# Mutating a nanobody against a Nitrospinaceae recombinase-type protein

The target is a Nitrospinaceae protein annotated as containing a resolvase/invertase-type recombinase catalytic domain; the sequence here may be just one domain of it.

Target: MADPPDIDIERRLEDLHTAANKLNIEVVFSDLSDPEFPAKSGLCKIHGRDIILLDRTLPPAQQIEVLLETLRQFDLETIFLAAWIRDRLERPET

The binder is a nanobody, and both chains are numbered sequentially, without an antibody numbering scheme.

Starting design: QVQLVESGGGLVQVGGSLRLSCVVSGSSFGNYAVGWYRQAPGKRREMVADINALGRTNYAGSVKGRFTISRDNAKKTSYLQMNNVKPEDTGVYYCRLETYRDYWGQGTQVTVSS

The site covers a helical stretch of the target from E10 to N21, the loop residues N24 and I25, and the strand residues E26 and F29, along with R49, R56 and Q63. All structures and outcomes here come from computation, not from experiment. Each design mutates the best binder so far, called the template, and is compared with it.

## 1. A53D

A53, in CDR2, only grazes the target's N21. Predicted binding deteriorates after A53D. The model finds no reliable pose, so new contacts are unknown; a charged group may fit this small space poorly. The starting design remains the template.

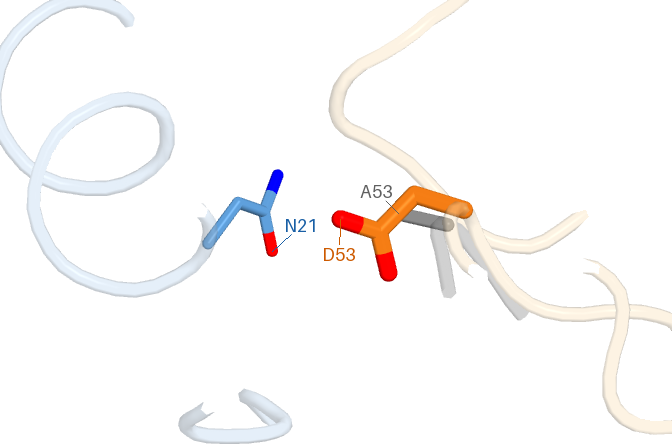
A53D laid onto the template's pose near target N21, with the old side chain gray, the new one orange and target residues blue. Dashes in these pictures mark polar contacts in a single prediction; the text goes by what most predictions agree on, which may be fewer bonds.

## 2. R56H+E98S

The binder's R56, in CDR2, rests against the similarly charged target R49, while E98, in CDR3, brushes target F29. With R56H+E98S, the binder is expected to bind about as well as before. H56 still meets R49 and S98 still brushes F29, so easing the apparent repulsion brings no net gain in this pairing. Neither mutation is kept.

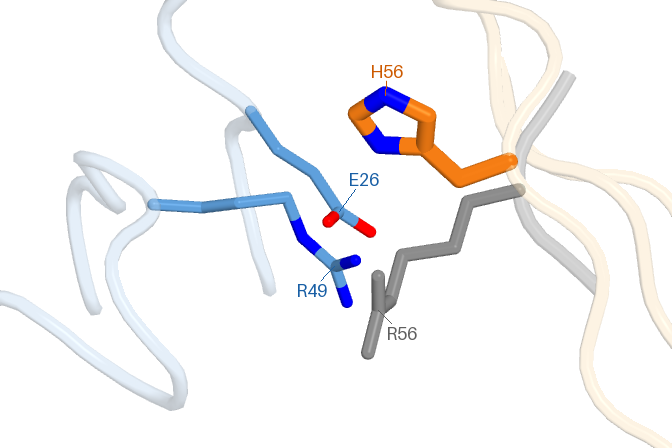
R56H in the binder, with target E26 and R49.

## 3. S28A+Y32F

In CDR1, S28 hydrogen-bonds to target E14 and Y32 lies against target H17. Against the template, S28A+Y32F gives weaker predicted binding, with no dependable pose. Each mutation removes a hydroxyl, which may matter beside an acidic helix, but their effects cannot be separated. The template stands.

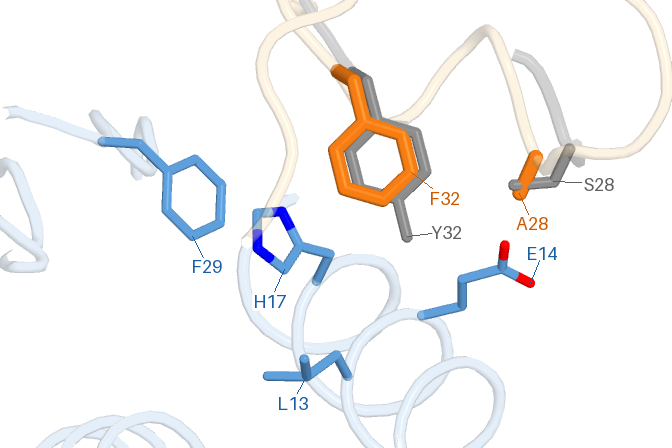
S28A+Y32F, with target L13, E14, H17 and F29.

## 4. Y100L

Y100, in CDR3, nestles among the target's E10, L13, F29 and P60. With Y100L, the binder is predicted to underperform the template. Its placement becomes uncertain, suggesting that branched leucine cannot reproduce the flat ring's fit. The mutation is dropped.

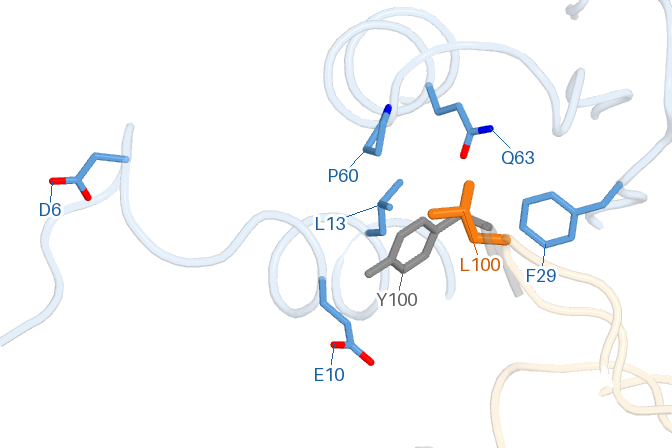
Y100L, with target D6, E10, L13, F29, P60 and Q63.

## 5. R96E+T99Y

In CDR3, R96 sits near the target's positively charged R56, and T99 lightly touches target F29. Modelled binding deteriorates after R96E+T99Y, and no trustworthy pose emerges. The charge reversal looks attractive on paper, but either it or the bulky tyrosine could disturb the loop. Both are discarded.

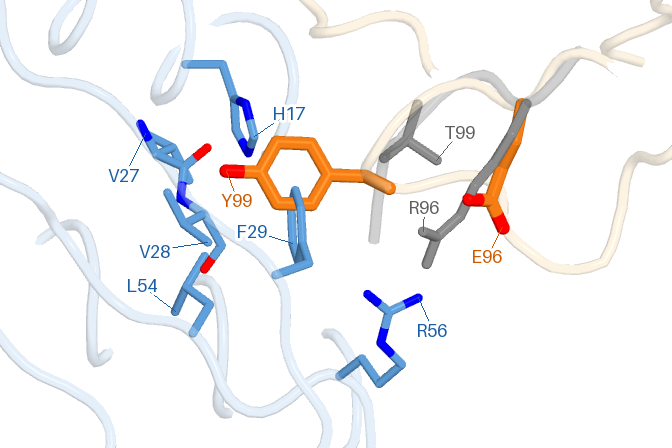
R96E+T99Y laid onto the template's pose, with target H17, V27, V28, F29, L54 and R56.

## 6. R96Y

Here R96, the neighbor of target R56, changes alone. With R96Y, the binder ends up binding worse in the prediction, again without a reliable pose. Both designs that replace this arginine lose ground, so it may support CDR3's shape despite the nearby like charge. R96 stays.

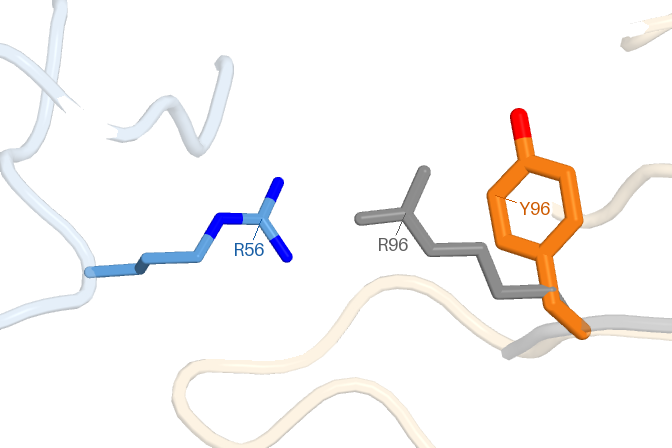
R96Y laid onto the template's pose, with target R56.

## 7. N31V

N31, in CDR1, hydrogen-bonds to target T18 and N21, with a backbone bond to N21 as well. Compared with the template, N31V is predicted to bind more strongly. V31 gives up those bonds in this model and leans against target H17. A compact nonpolar group probably suits the helix surface better than an amide, which must shed water to bind. This becomes the template.

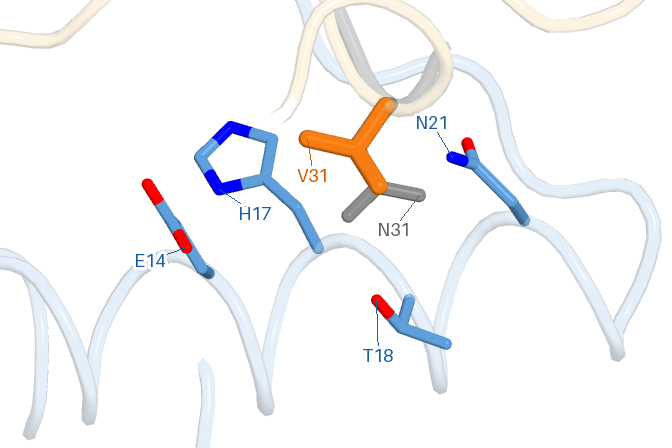
N31V, with target E14, H17, T18 and N21.

## 8. V31I

V31 contacts target H17. With V31I, computed binding tracks the template closely. I31 also reaches target E14 and forms backbone hydrogen bonds with H17 and N21. The extra carbon seems to fit without a clear benefit, and valine stays.

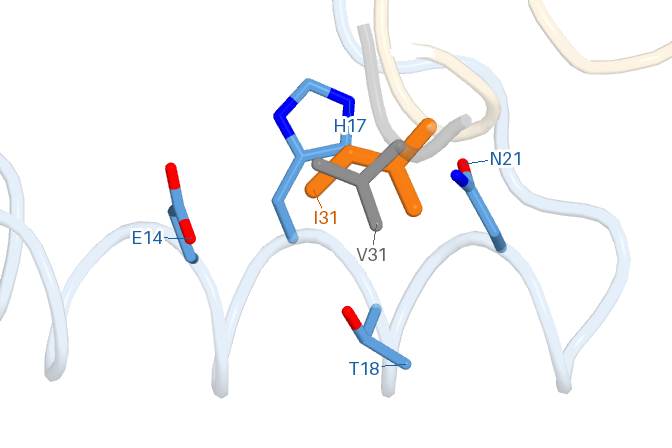
V31I, with target E14, H17, T18 and N21.

## 9. L54F+E98Q

L54, in CDR2, lies against target N21, N24 and E26, while E98 skims target F29 and R56. Predicted binding improves after L54F+E98Q. F54 keeps leucine's partners and adds I25, whereas Q98 only brushes F29. Elsewhere, the binder's Y32 and Y103 gain hydrogen bonds to target E14 and E10, respectively.

The ring may cover the target loop more fully, though removing a negative charge from a binder facing an acidic helix could also help. Both mutations enter the template.

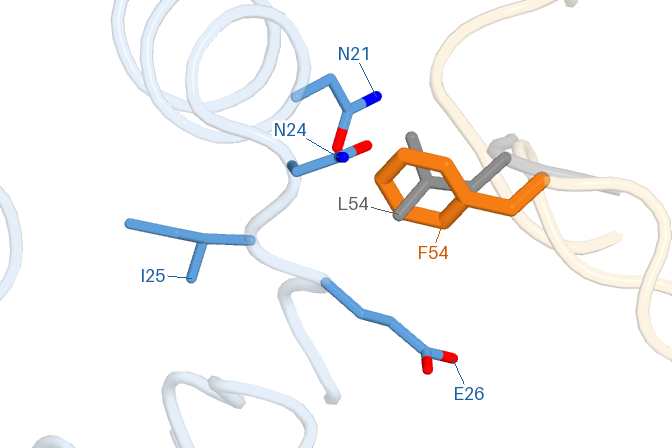
L54F, with target N21, N24, I25 and E26.

## 10. F54Y+R101V

F54 covers target N21, N24, I25 and E26, and R101, in CDR3, just reaches target E10. With F54Y+R101V, the binder is expected to bind far worse. No reliable pose remains. The added hydroxyl may crowd the loop, or the lost positive charge may matter near E10. The template is unchanged.

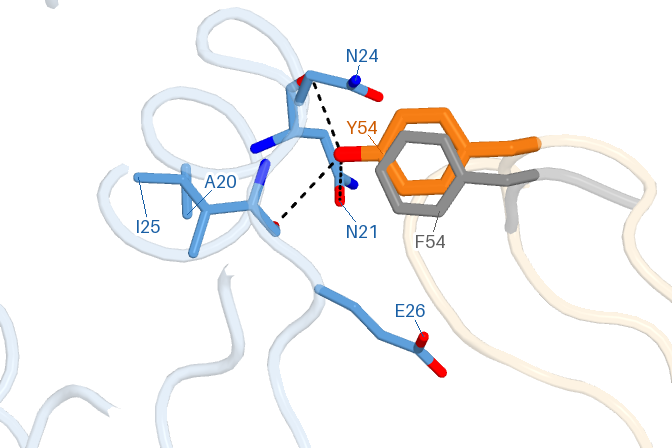
F54Y, with target A20, N21, N24, I25 and E26.

## 11. V31I+Q98M

V31 now touches target H17 and T18, with backbone hydrogen bonds to H17 and N21; Q98 grazes target F29. Against the template, V31I+Q98M gives stronger predicted binding. I31 contacts E14 and H17 and retains the backbone bond to H17. M98 still only grazes F29, and the binder's Y103 loses its bond to E10.

These contacts do not explain the gain. V31I alone is neutral in design 8, hinting at methionine or the combination, but that template differs. Both mutations are carried forward.

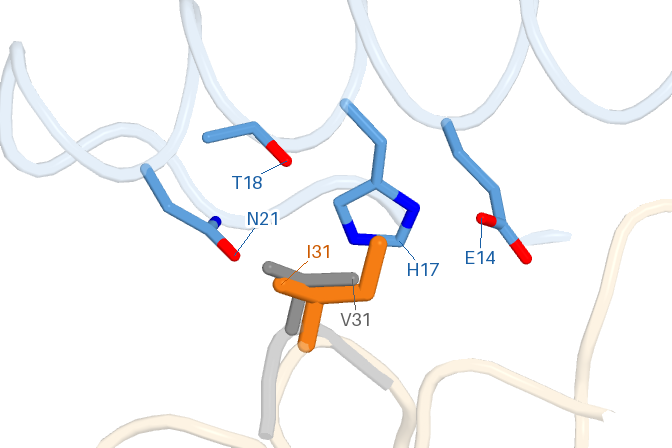
V31I, with target E14, H17, T18 and N21.

## 12. N52T

N52, in CDR2, touches and hydrogen-bonds to target E26. With N52T, the binder is predicted to underperform the template. T52 keeps the bond, but the binder's F54 loses target I25 and its R56 loses target R49. The shorter, branched side chain probably shifts how CDR2 sits. N52 is retained.

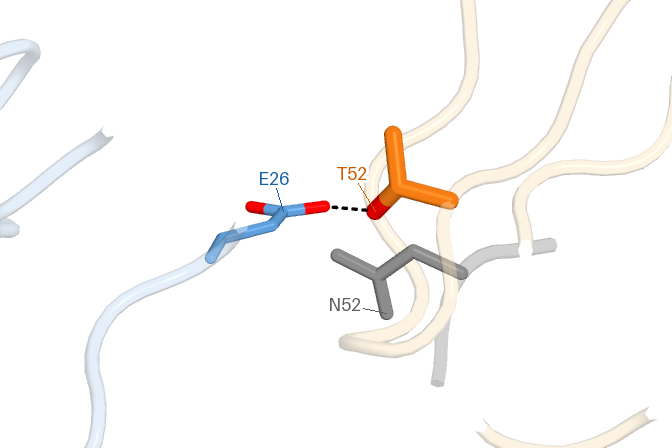
N52T, with target E26.

## 13. D102H

D102, in CDR3, forms a salt bridge with target R56. Modelled binding remains comparable after D102H. H102 touches target F29 and R56, hydrogen-bonding to R56 and to F29's backbone. These contacts plausibly offset the lost salt bridge. The template keeps D102.

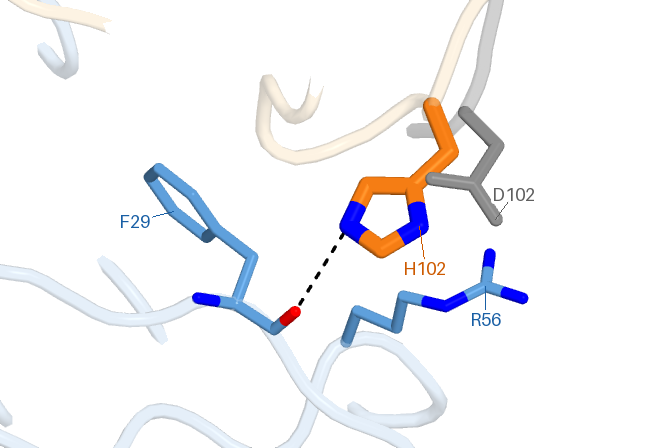
D102H, with target F29 and R56.

## 14. S28R+Y100S

S28 hydrogen-bonds to target E14, and Y100 sits among target E10, L13, F29 and P60. With S28R+Y100S, the binder ends up with better predicted binding. R28 forms salt bridges with E14 and D15, a hydrogen bond to T18 and backbone-mediated bonds with E14, despite approaching target R11. S100 keeps only F29 from the old cluster and adds a backbone hydrogen bond to target R56.

Arginine's reach and charge suit the acidic helix, and small serine may let CDR3 settle in a way leucine does not. Neither mutation is tested alone, and both join the template.

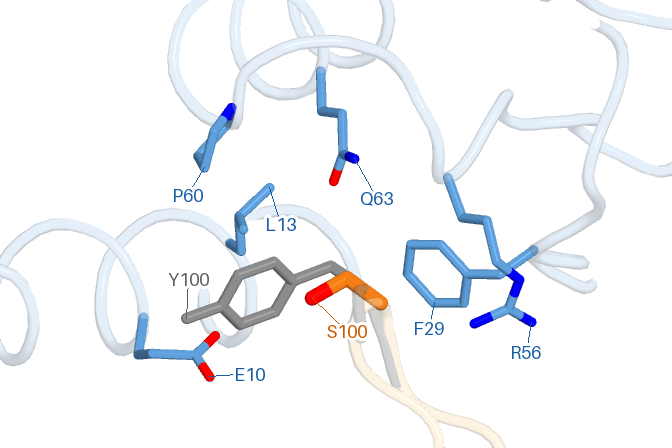
Y100S, with target E10, L13, F29, R56, P60 and Q63.

## 15. I31L+F54L

I31 rests on target E14, H17 and T18, and F54 spans target N21, N24, I25 and E26. Relative to the template, I31L+F54L is far weaker in predicted binding. L31 keeps the same partners, but L54 loses I25. The binder's R28 also loses its backbone-mediated bonds with E14, and T99 its backbone bond to target R56. Altered side-chain shapes seem to unsettle the wider interface, and neither mutation is adopted.

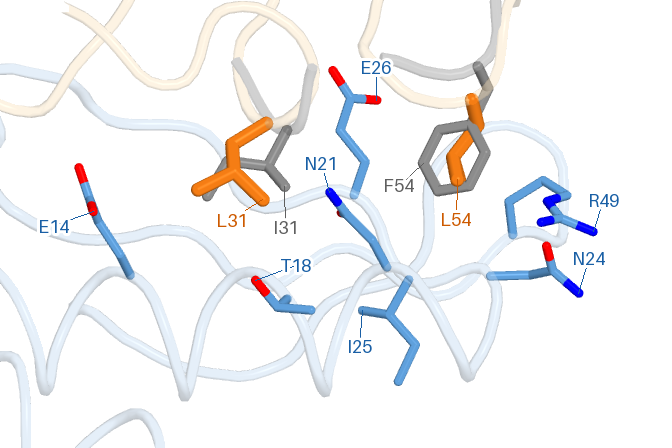
I31L+F54L, with target E14, T18, N21, N24, I25, E26 and R49.

## 16. I31M+F54Y

I31 again starts against the target helix at E14, H17 and T18, and F54 against target N21 and N24 to E26. With I31M+F54Y, the binder is expected to fall far short of the template, and it has no dependable pose. F54Y appears in two large losses, which casts suspicion on its hydroxyl, although flexible methionine could also contribute. The template stands.

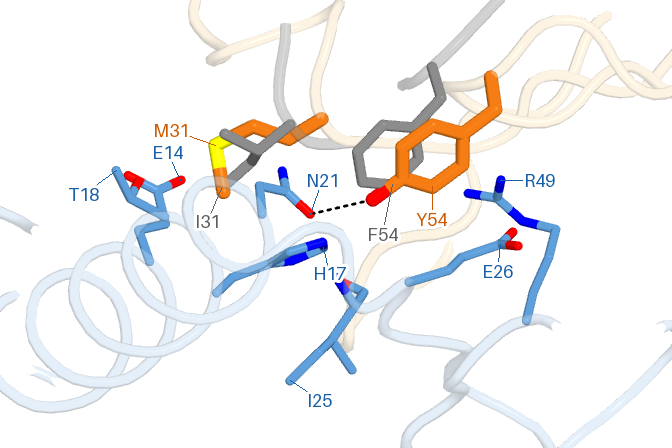
I31M+F54Y, with target E14, H17, T18, N21, I25, E26 and R49.

## What the target wants from a binder

The best binder is design 14, which carries S28R+N31I+L54F+E98M+Y100S relative to the start. Its predicted binding is far better than the starting design's, with moderate confidence in the modelled interface.

Final design: QVQLVESGGGLVQVGGSLRLSCVVSGSRFGIYAVGWYRQAPGKRREMVADINAFGRTNYAGSVKGRFTISRDNAKKTSYLQMNNVKPEDTGVYYCRLMTSRDYWGQGTQVTVSS

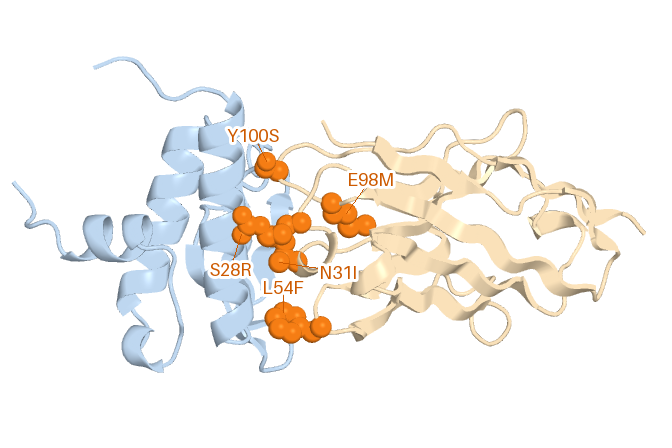
The final complex, with the target pale blue, the binder pale orange and side chains that differ from the start as orange spheres.

In CDR1, the predictions favor a long, positive side chain at 28 facing target E14 and D15, and a nonpolar, beta-branched valine or isoleucine at 31 against target H17. Y32 contributes a ring beside H17 and a hydrogen bond to E14. In CDR2, they favor asparagine at 52 for target E26 and phenylalanine at 54 over the N24–I25 loop.

CDR3 meets target F29 and R56. Here the predictions favor keeping R96, an uncharged methionine at 98, and aspartate or histidine at 102 to engage R56. Serine serves at 100, at least alongside R28. The support for R28, F54, M98 and S100 comes from paired mutations, so their individual contributions remain uncertain.

The predictions disfavor aspartate at 53, threonine at 52, tyrosine at 96 and leucine at 100. They also caution against the pairs that put tyrosine or leucine at 54, replace I31 with leucine or methionine, strip the hydroxyls from 28 and 32, or combine R96E with T99Y.